# Side-chain changes in a minibinder against a Salvia SKP1-like protein

The binder covered a largely helical surface toward the C-terminal end of the target, a SKP1-like protein from Salvia. This surface mixed nonpolar side chains with charged ones and took in the loops between the helices. The starting design was a three-helix minibinder of 65 residues.

Target sequence: MAAVPKTVTLVSSDGERFVIAETLAKQSITIGNIIDDGCCDAPIPIPNVTGKVLTTVIEYLKNHGGGGSNAEKEKKDEELFRGVAVKEHLEYATAAGYLDIKGLVDLLSKKIANTIKNKAVGEIRSIFGIENDYTAAEEEEIREQYAWAQ

Starting binder sequence: SAIKEILVKALYIVVENLVKNEEAKKRLNDEIDRLSELDLSDEEMKQAFLDMFRKIQAVEAAENQ

Modelled complex:
Amino acid sequence: MAAVPKTVTLVSSDGERFVIAETLAKQSITIGNIIDDGCCDAPIPIPNVTGKVLTTVIEYLKNHGGGGSNAEKEKKDEELFRGVAVKEHLEYATAAGYLDIKGLVDLLSKKIANTIKNKAVGEIRSIFGIENDYTAAEEEEIREQYAWAQ
Amino acid sequence: SAIKEILVKALYIVVENLVKNEEAKKRLNDEIDRLSELDLSDEEMKQAFLDMFRKIQAVEAAENQ
């Protein structure tokens, strides 16, 4: 009889339950600390992370838990995040930051940088949901402050 | 904040990708370093991120004149 892998149950902010191998879950420093405190029998609530986002995060953890090459993992990351709306990047960023999944933090940082580097500030403000906007005078003050870079 | 590390790392990448002058990179990176040390809420971090991005774009625009 094969040994049953030790698992943990995660509960999303909207109440969805996910069962994952403990070894995969420990790629999250946050979850690893909870497990190490000896409270593994109870479900672990993940605040502010919806089941939709947690589904994707768990797939990331599964893809990164094996012995595959870095190139294979990068290809799976591209496939996993293909079609993720720019607005959703912050939801994944919140999850990765809360869960402290180092590889996912690095991946999302690169995706956010690549997404925004060629966008106008007004478009980025809309994506991030920031309601404040600079006046024309404030924008000119910023340009003057950095004129030395010519 | 939960997204701070990601947004700070994204800012460093944007500076490296958009800014050519090494002194300008250093000055911008110093500002990002200071931002990373602040205890900001997620909303404050989003605003600080946008403010820093404006500065990076202003520097890049000045370089291309």
């Amino acid at each position: 009889m094969a040994a049953v892998p030790k698992t943990v149950t995660l509960v999303s902010s909207d109440g969805e339950r996910f069962v994952i191998a403990e070894t995969l879950a420990k790629q999250s420093i946050t979850i690893g600390n909870i497990i190490d405190d000896g409270c593994c029998d109870a479900p672990i609530p993940i605040p502010n992370v919806t089941g939709k986002v947690l589904t994707t995060v768990i797939e990331y953890l599964k893809n990164h838990g094996g012995g595959g090459s870095n190139a294979e993992k990068e290809k799976k990351d591209e496939e996993l995040f293909r079609g993720v709306a720019v607005k959703e990047h912050l939801e994944y960023a919140t999850a990765a930051g809360y869960l402290d999944i180092k590889g996912l933090v690095d991946l999302l940082s690169k995706k956010i940088a690549n997404t925004i580097k060629n966008k106008a500030v007004g478009e980025i403000r809309s994506i991030f949901g920031i309601e404040n906007d600079y006046t024309a005078a404030e924008e000119e003050e910023i340009r003057e402050q950095y004129a030395w870079a010519q | 904040s939960a997204i701070k590390e990601i947004l700070v790392k994204a800012l460093y990448i944007v500076v490296e990708n958009l800014v050519k002058n090494e002194e300008a990179k250093k000055r911008l990176n110093d500002e990002i370093d200071r931002l990373s040390e602040l205890d900001l809420s997620d909303e404050e971090m989003k605003q600080a991120f946008l403010d820093m991005f404006r500065k990076i774009q202003a520097v890049e625009a000045a370089e291309n004149q």

All structures and outcomes came from computational prediction, and none was measured in an experiment. Each variant was made from, and compared with, the best design up to that point, called the template. Below, residues numbered up to 65 belong to the binder, and those with higher numbers belong to the target.

## 1. R27K

R27K, in helix 2, left predicted binding unchanged. Arg27 lay against target Trp148, and lysine did the same. Both offer an aromatic ring a long, positively charged side chain, which may explain their equivalence. The starting design remained the template.

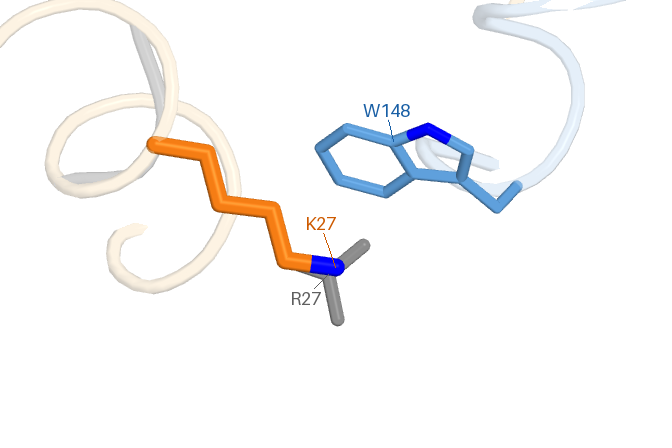
R27K beside target Trp148, with the old side chain in gray, the new one in orange and target residues in blue. Dashes in these pictures mark polar contacts in a single prediction; the discussion ignores those that don't recur across predictions.

## 2. A62L

A62L, near the end of helix 3, was predicted to bind worse and was dropped. Ala62 sat against target Ala149, whereas leucine met Tyr146 and Gln150. Helix 2 gained contacts with Tyr146, but the Leu7–Ile112 and Arg54–Ile142 contacts disappeared. The larger side chain may have shifted how the target's C-terminal end met the binder.

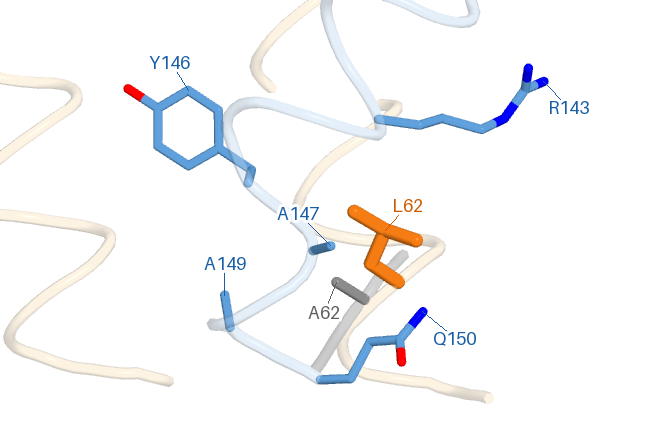
A62L with target Tyr146, Ala149 and Gln150.

## 3. I6R

I6R, in helix 1, was predicted to be severely damaging and was discarded. Ile6 had nestled among target Ala93, Val105, Leu108 and Ser109, with a backbone hydrogen bond to Ser109. The arginine variant could not be placed reliably on the target. A long, charged side chain probably could not fit this mostly nonpolar pocket.

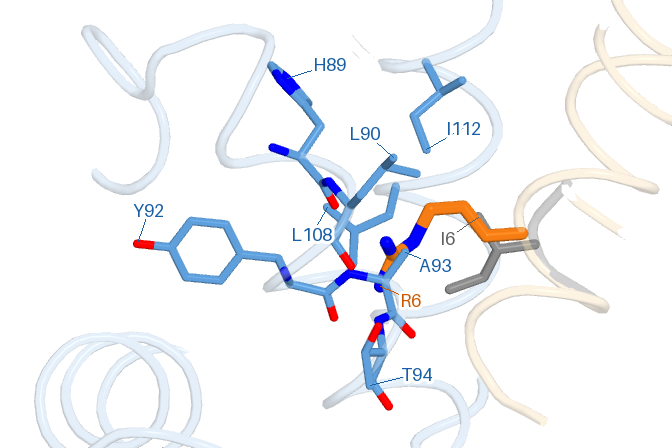
I6R, with the variant laid onto the earlier design's pose, near target Ala93, Leu108 and Ile112.

## 4. L28Y

L28Y, in helix 2, sharply reduced predicted binding and was not kept. Leu28 only grazed target Tyr146, while tyrosine reached Trp148 and Ala149. Meanwhile, Ala62 lost Ala149 and Leu7 lost Ile112. The ring may have competed with helix 3 for space, although the contacts did not fully explain so large a drop.

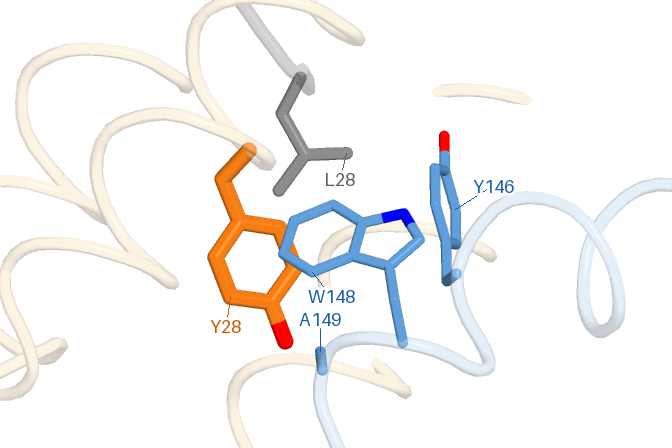
L28Y with target Tyr146, Trp148 and Ala149.

## 5. I6V

I6V, in helix 1, improved predicted binding. Valine kept the contacts with target Ala93, Val105, Leu108 and Ser109, including the backbone hydrogen bond. Elsewhere, Ala2 gained Tyr98, while Leu7 lost Ile112 and Phe128. Valine is branched and nonpolar like isoleucine but one carbon smaller, so it may have fitted a tight pocket more comfortably. This variant became the template.

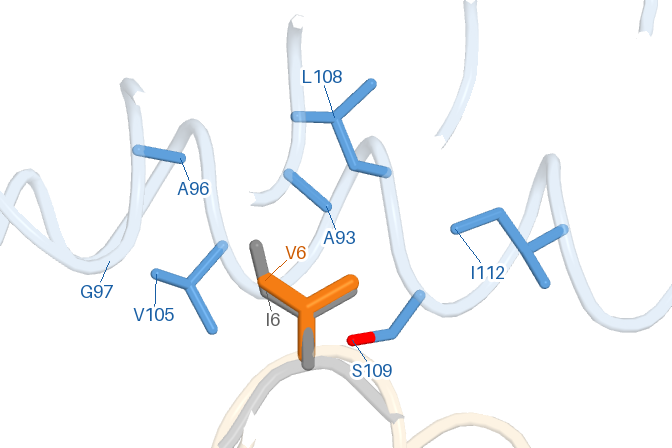
I6V among target Ala93, Val105, Leu108 and Ser109.

## 6. N17Q

N17Q, in helix 1, made no appreciable difference to predicted binding. Asn17 scarcely reached target Asn114 and Lys117, and the longer glutamine hydrogen-bonded to both. Such bonds may bring little net gain where they merely replace bonds to water. The template kept Asn17.

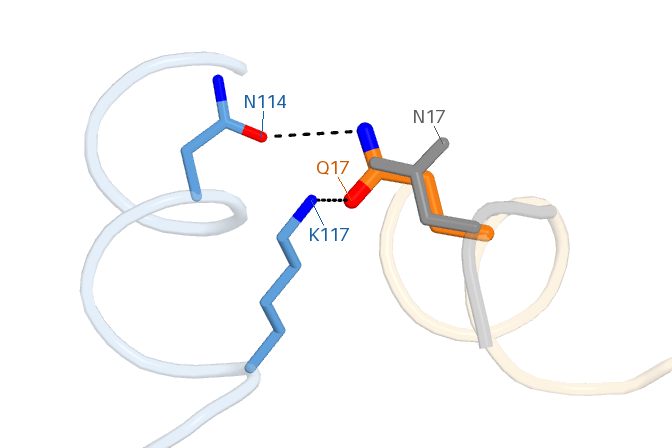
N17Q beside target Asn114 and Lys117.

## 7. E5S

E5S, early in helix 1, was predicted to be tolerated. Glu5 rested against target Val105 but lay near the similarly charged Asp100. Serine removed that repulsion and only brushed Gly97, Val105 and Ser109, so relief and lost packing may have cancelled out. Glu5 was retained.

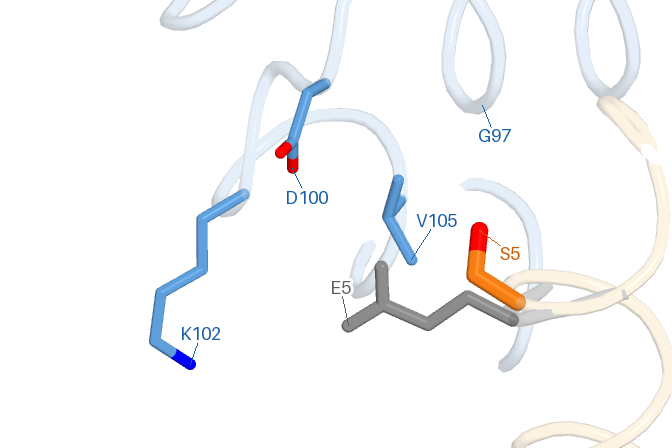
E5S with target Gly97, Asp100, Lys102 and Val105.

## 8. R27F

With R27F, in helix 2, predicted binding stayed about level. Phenylalanine did not take over arginine's contact with target Trp148 and found no lasting partner. The Ala24–Trp148 contact and the Glu31–Tyr146 hydrogen bond also went, suggesting that this edge of the interface contributed little. The template was unchanged.

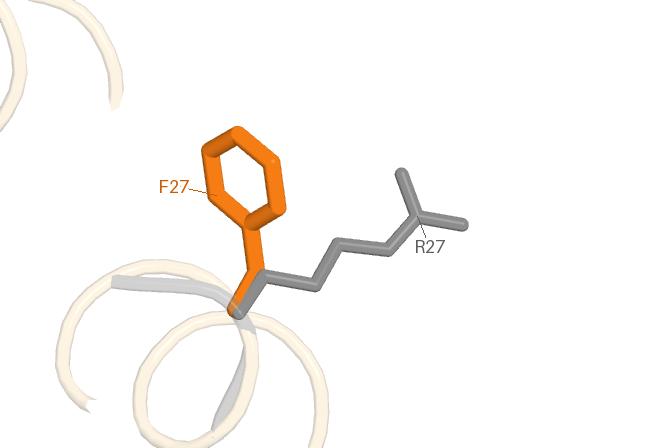
R27F, with the old binder laid onto the new pose and no target residue close enough to be drawn.

## 9. A62T

A62T, late in helix 3, was expected neither to help nor to hurt. In the template, Ala62 touched target Ala149 and Gln150, and threonine kept only Gln150. Lys55 and Val59 also lost nearby contacts. Being smaller than leucine, threonine was perhaps easier to accommodate. It was not carried forward.

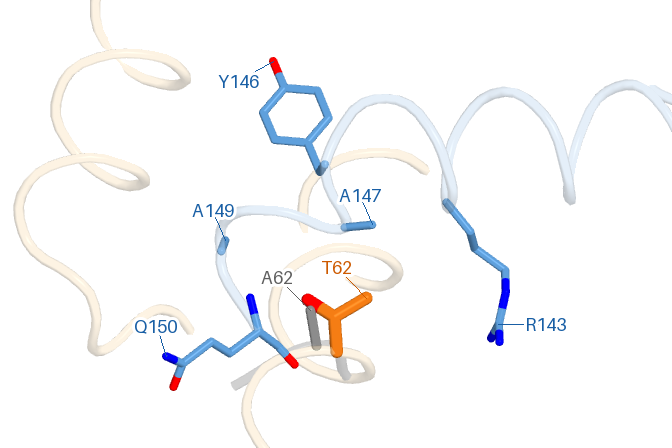
A62T with target Tyr146, Ala149 and Gln150.

## 10. K46E

K46E, in helix 3, was predicted to bind far worse and was rejected. Lys46 spanned target Leu90 and Ile130, whereas glutamate touched only Ile130. Lysine's long hydrocarbon stem probably suited these nonpolar neighbors better than a shorter chain ending in a carboxylate. The charge reversal may also have mattered, but this variant could not separate length from charge.

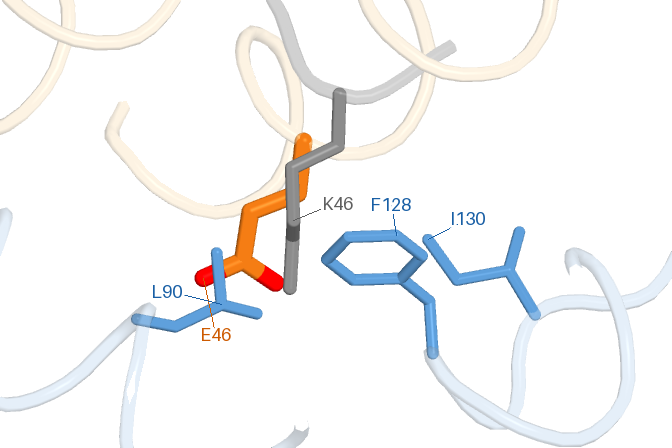
K46E with target Leu90, Phe128 and Ile130.

## 11. E31M

Predicted binding was unchanged by E31M, in helix 2. Glu31 hydrogen-bonded to target Tyr146, and methionine made a nonpolar contact with it instead. Tyrosine offers both a hydroxyl and a ring, so one interaction may have substituted for the other. The template kept Glu31.

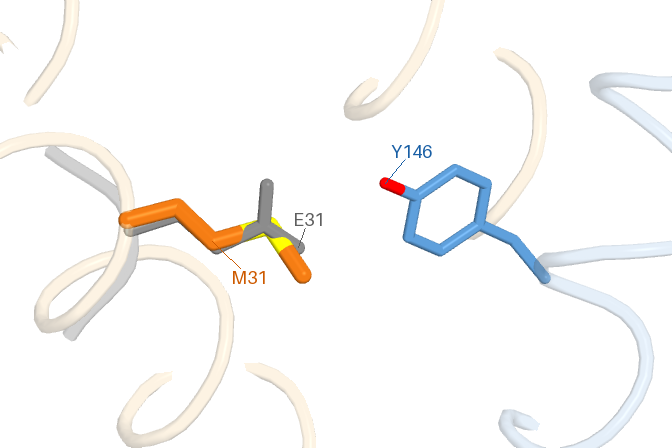
E31M beside target Tyr146.

## 12. F53H

F53H, in helix 3, was predicted to be advantageous. Phe53 lay among target Ile116, Lys117, Val121 and Ile124. Histidine gave up Val121 but kept the others and added hydrogen bonds to the backbone of Ile116 and Lys119. Its ring nitrogens probably satisfied polar groups that phenylalanine could only cover.

Elsewhere, Leu7 regained Ile112, and Gln47 formed hydrogen bonds to Arg125 and the Glu131 backbone. This variant, carrying Val6 and His53, became the template.

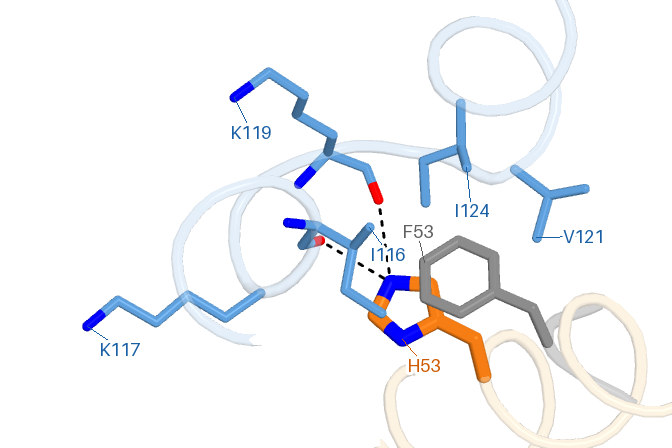
F53H among target Ile116, Lys117, Lys119, Val121 and Ile124.

## 13. R27L

R27L, in helix 2, had a neutral effect on predicted binding and was not adopted. Leucine lost arginine's contact with target Trp148 and made no persistent replacement. Together with the lysine and phenylalanine variants, this suggested that neither the charge nor the contact was needed here.

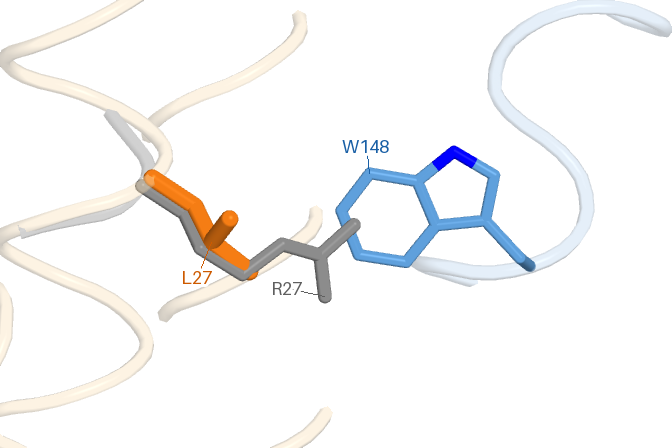
R27L near target Trp148.

## 14. L50R

L50R, in helix 3, was expected to hurt binding badly and was set aside. Leu50 filled a patch formed by target Val121, Ile124, Arg125 and Ile130. Arginine kept only the Ile130 packing and brought its positive charge near Arg125, while Gln47 lost its hydrogen bonds. A new salt bridge to Asp133 and a hydrogen bond to the Asn132 backbone apparently could not make up for the lost nonpolar fit.

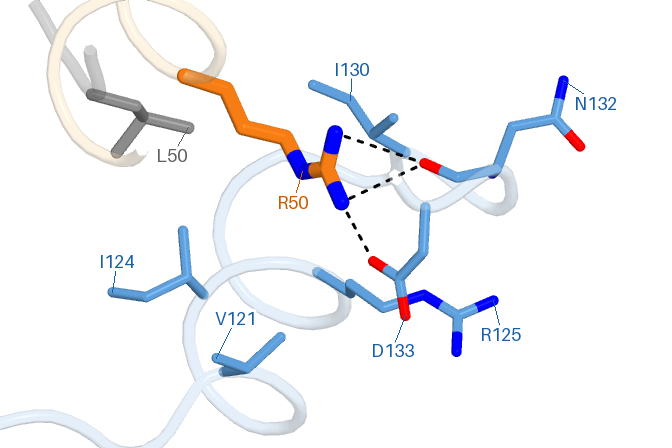
L50R with target Val121, Ile124, Arg125, Ile130, Asn132 and Asp133.

## 15. V6I

V6I, which restored the original helix 1 residue, greatly reduced predicted binding. Isoleucine kept target Ala93 and Val105 but lost Leu108 and Ser109, including the backbone hydrogen bond. The Ala10–Ser109 and Phe49–Ile112 contacts also vanished, as did the bond from His53 to the Lys119 backbone. The extra carbon may have pushed helix 1 outward, consistent with the earlier preference for valine. Val6 stayed.

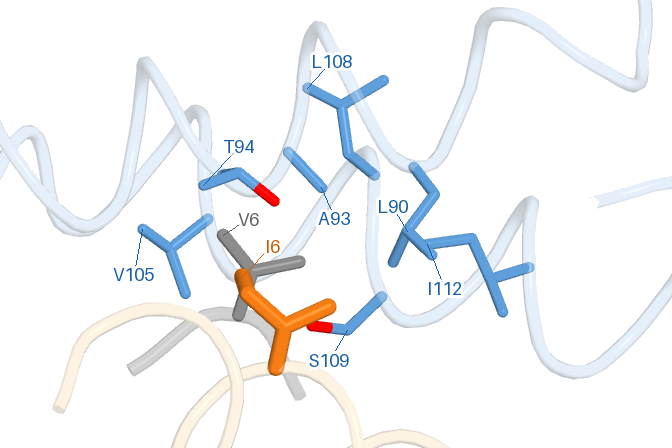
V6I among target Ala93, Val105, Leu108 and Ser109.

## 16. Q57F

Q57F, in helix 3, was predicted to be highly damaging, and the template kept glutamine. Gln57 hydrogen-bonded to the backbone of target Lys119. Phenylalanine, which has no polar group for that role, leaned against Lys117 instead. Despite some gains elsewhere, the Ile3–Thr94, Lys46–Leu90 and Gln47–Arg125 interactions were lost. The backbone bond may have helped to position the whole binder.

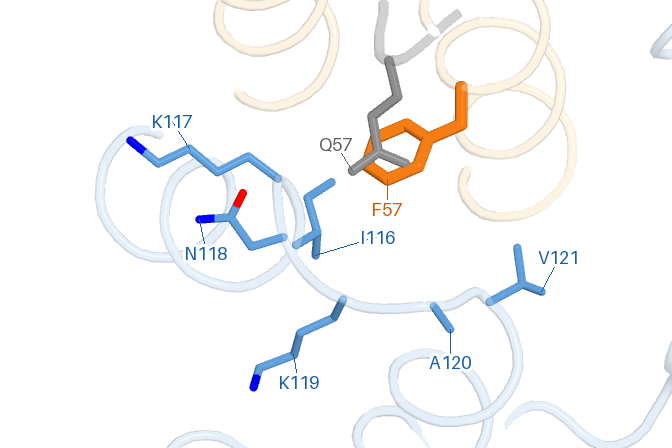
Q57F beside the target stretch from Ile116 to Val121.

## 17. L18Y

L18Y, in helix 1, was predicted to bind worse and was not retained. Both leucine and tyrosine rested against target Lys117, so the local contact did not explain the result. Contacts grew around Tyr146, Trp148 and Ala149, while Ile3 lost Thr94 and Gln47 lost its hydrogen bonds. The bulkier ring may have altered the binder's seating.

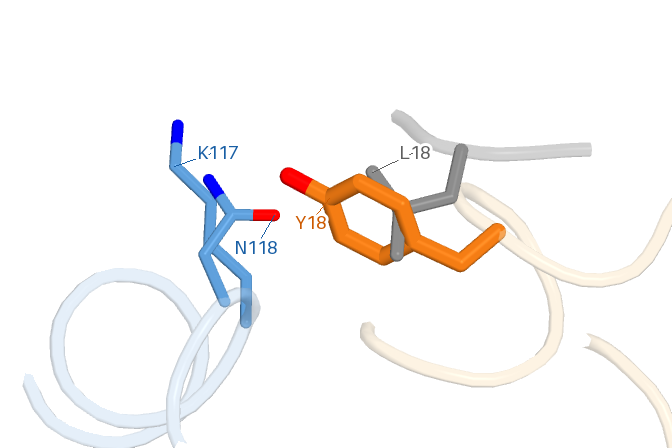
L18Y with target Lys117 and Asn118.

## 18. D42S

D42S, in helix 3, left predicted binding essentially as it was. Asp42 made only glancing contact with target Thr94, and serine had no stable partner. Leu7 lost Ile112 without evident cost. Position 42 appeared peripheral, and the template kept aspartate.

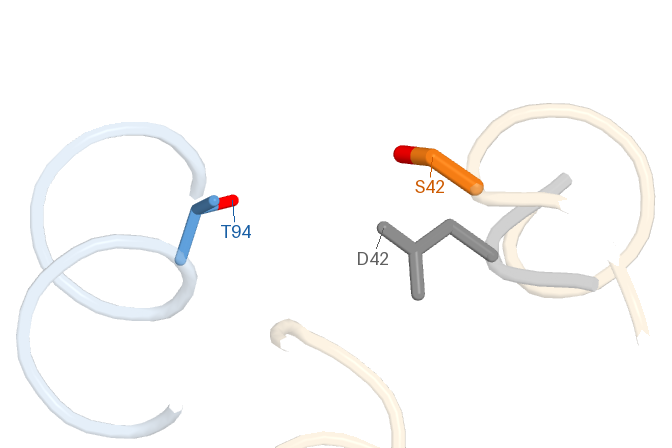
D42S near target Thr94.

## 19. I13L

I13L, in helix 1, was predicted to be tolerated but brought no gain. Both residues lay against target Ser109, Lys110 and Ala113, suggesting that this surface accepted either branching pattern in a nonpolar side chain of this size. Ile13 was retained.

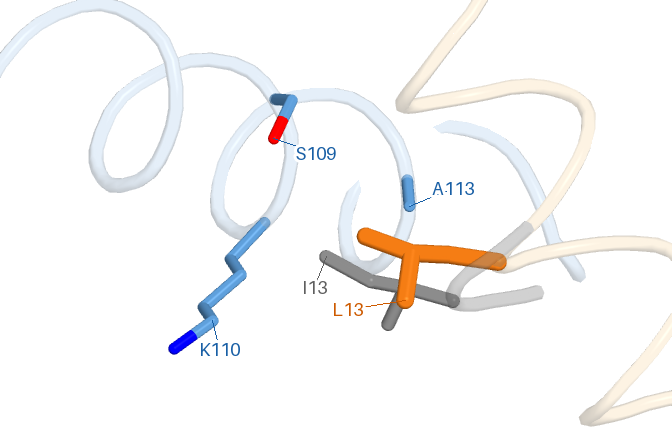
I13L with target Ser109, Lys110 and Ala113.

## The final design and the target's preferences

The best design overall was variant 12, which combined I6V and F53H. It was predicted to bind far better than the starting design, and its interface was modelled with confidence.

Final binder sequence: SAIKEVLVKALYIVVENLVKNEEAKKRLNDEIDRLSELDLSDEEMKQAFLDMHRKIQAVEAAENQ

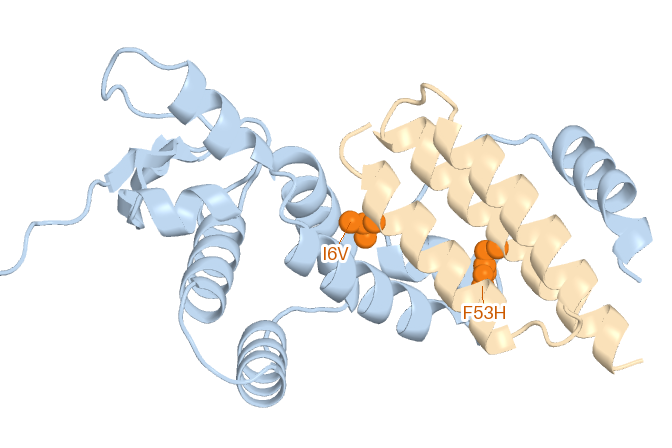
The final complex, with the target in pale blue, the binder in pale orange and the side chains that differ from the start as orange spheres.

The predictions favored an interface carried by helices 1 and 3. Position 6 did best with a small, branched, nonpolar residue in the pocket formed by target Ala93, Val105, Leu108 and Ser109. Position 50 favored leucine against Val121, Ile124 and Ile130, and position 46 favored the long lysine spanning Leu90 and Ile130. Beside this packing, the predictions favored side chains able to hydrogen-bond to the target's backbone: histidine at 53 for Ile116 and Lys119, and glutamine at 57 for Lys119.

The changes tried at positions 5, 13, 17, 27, 31 and 42 were neutral, and extra contacts around target Tyr146 to Ala149 did not by themselves signal better predicted binding. The predictions argued against arginine at 6 or 50, even isoleucine at 6, glutamate at 46, phenylalanine at 57, tyrosine at 18 or 28, and leucine at 62.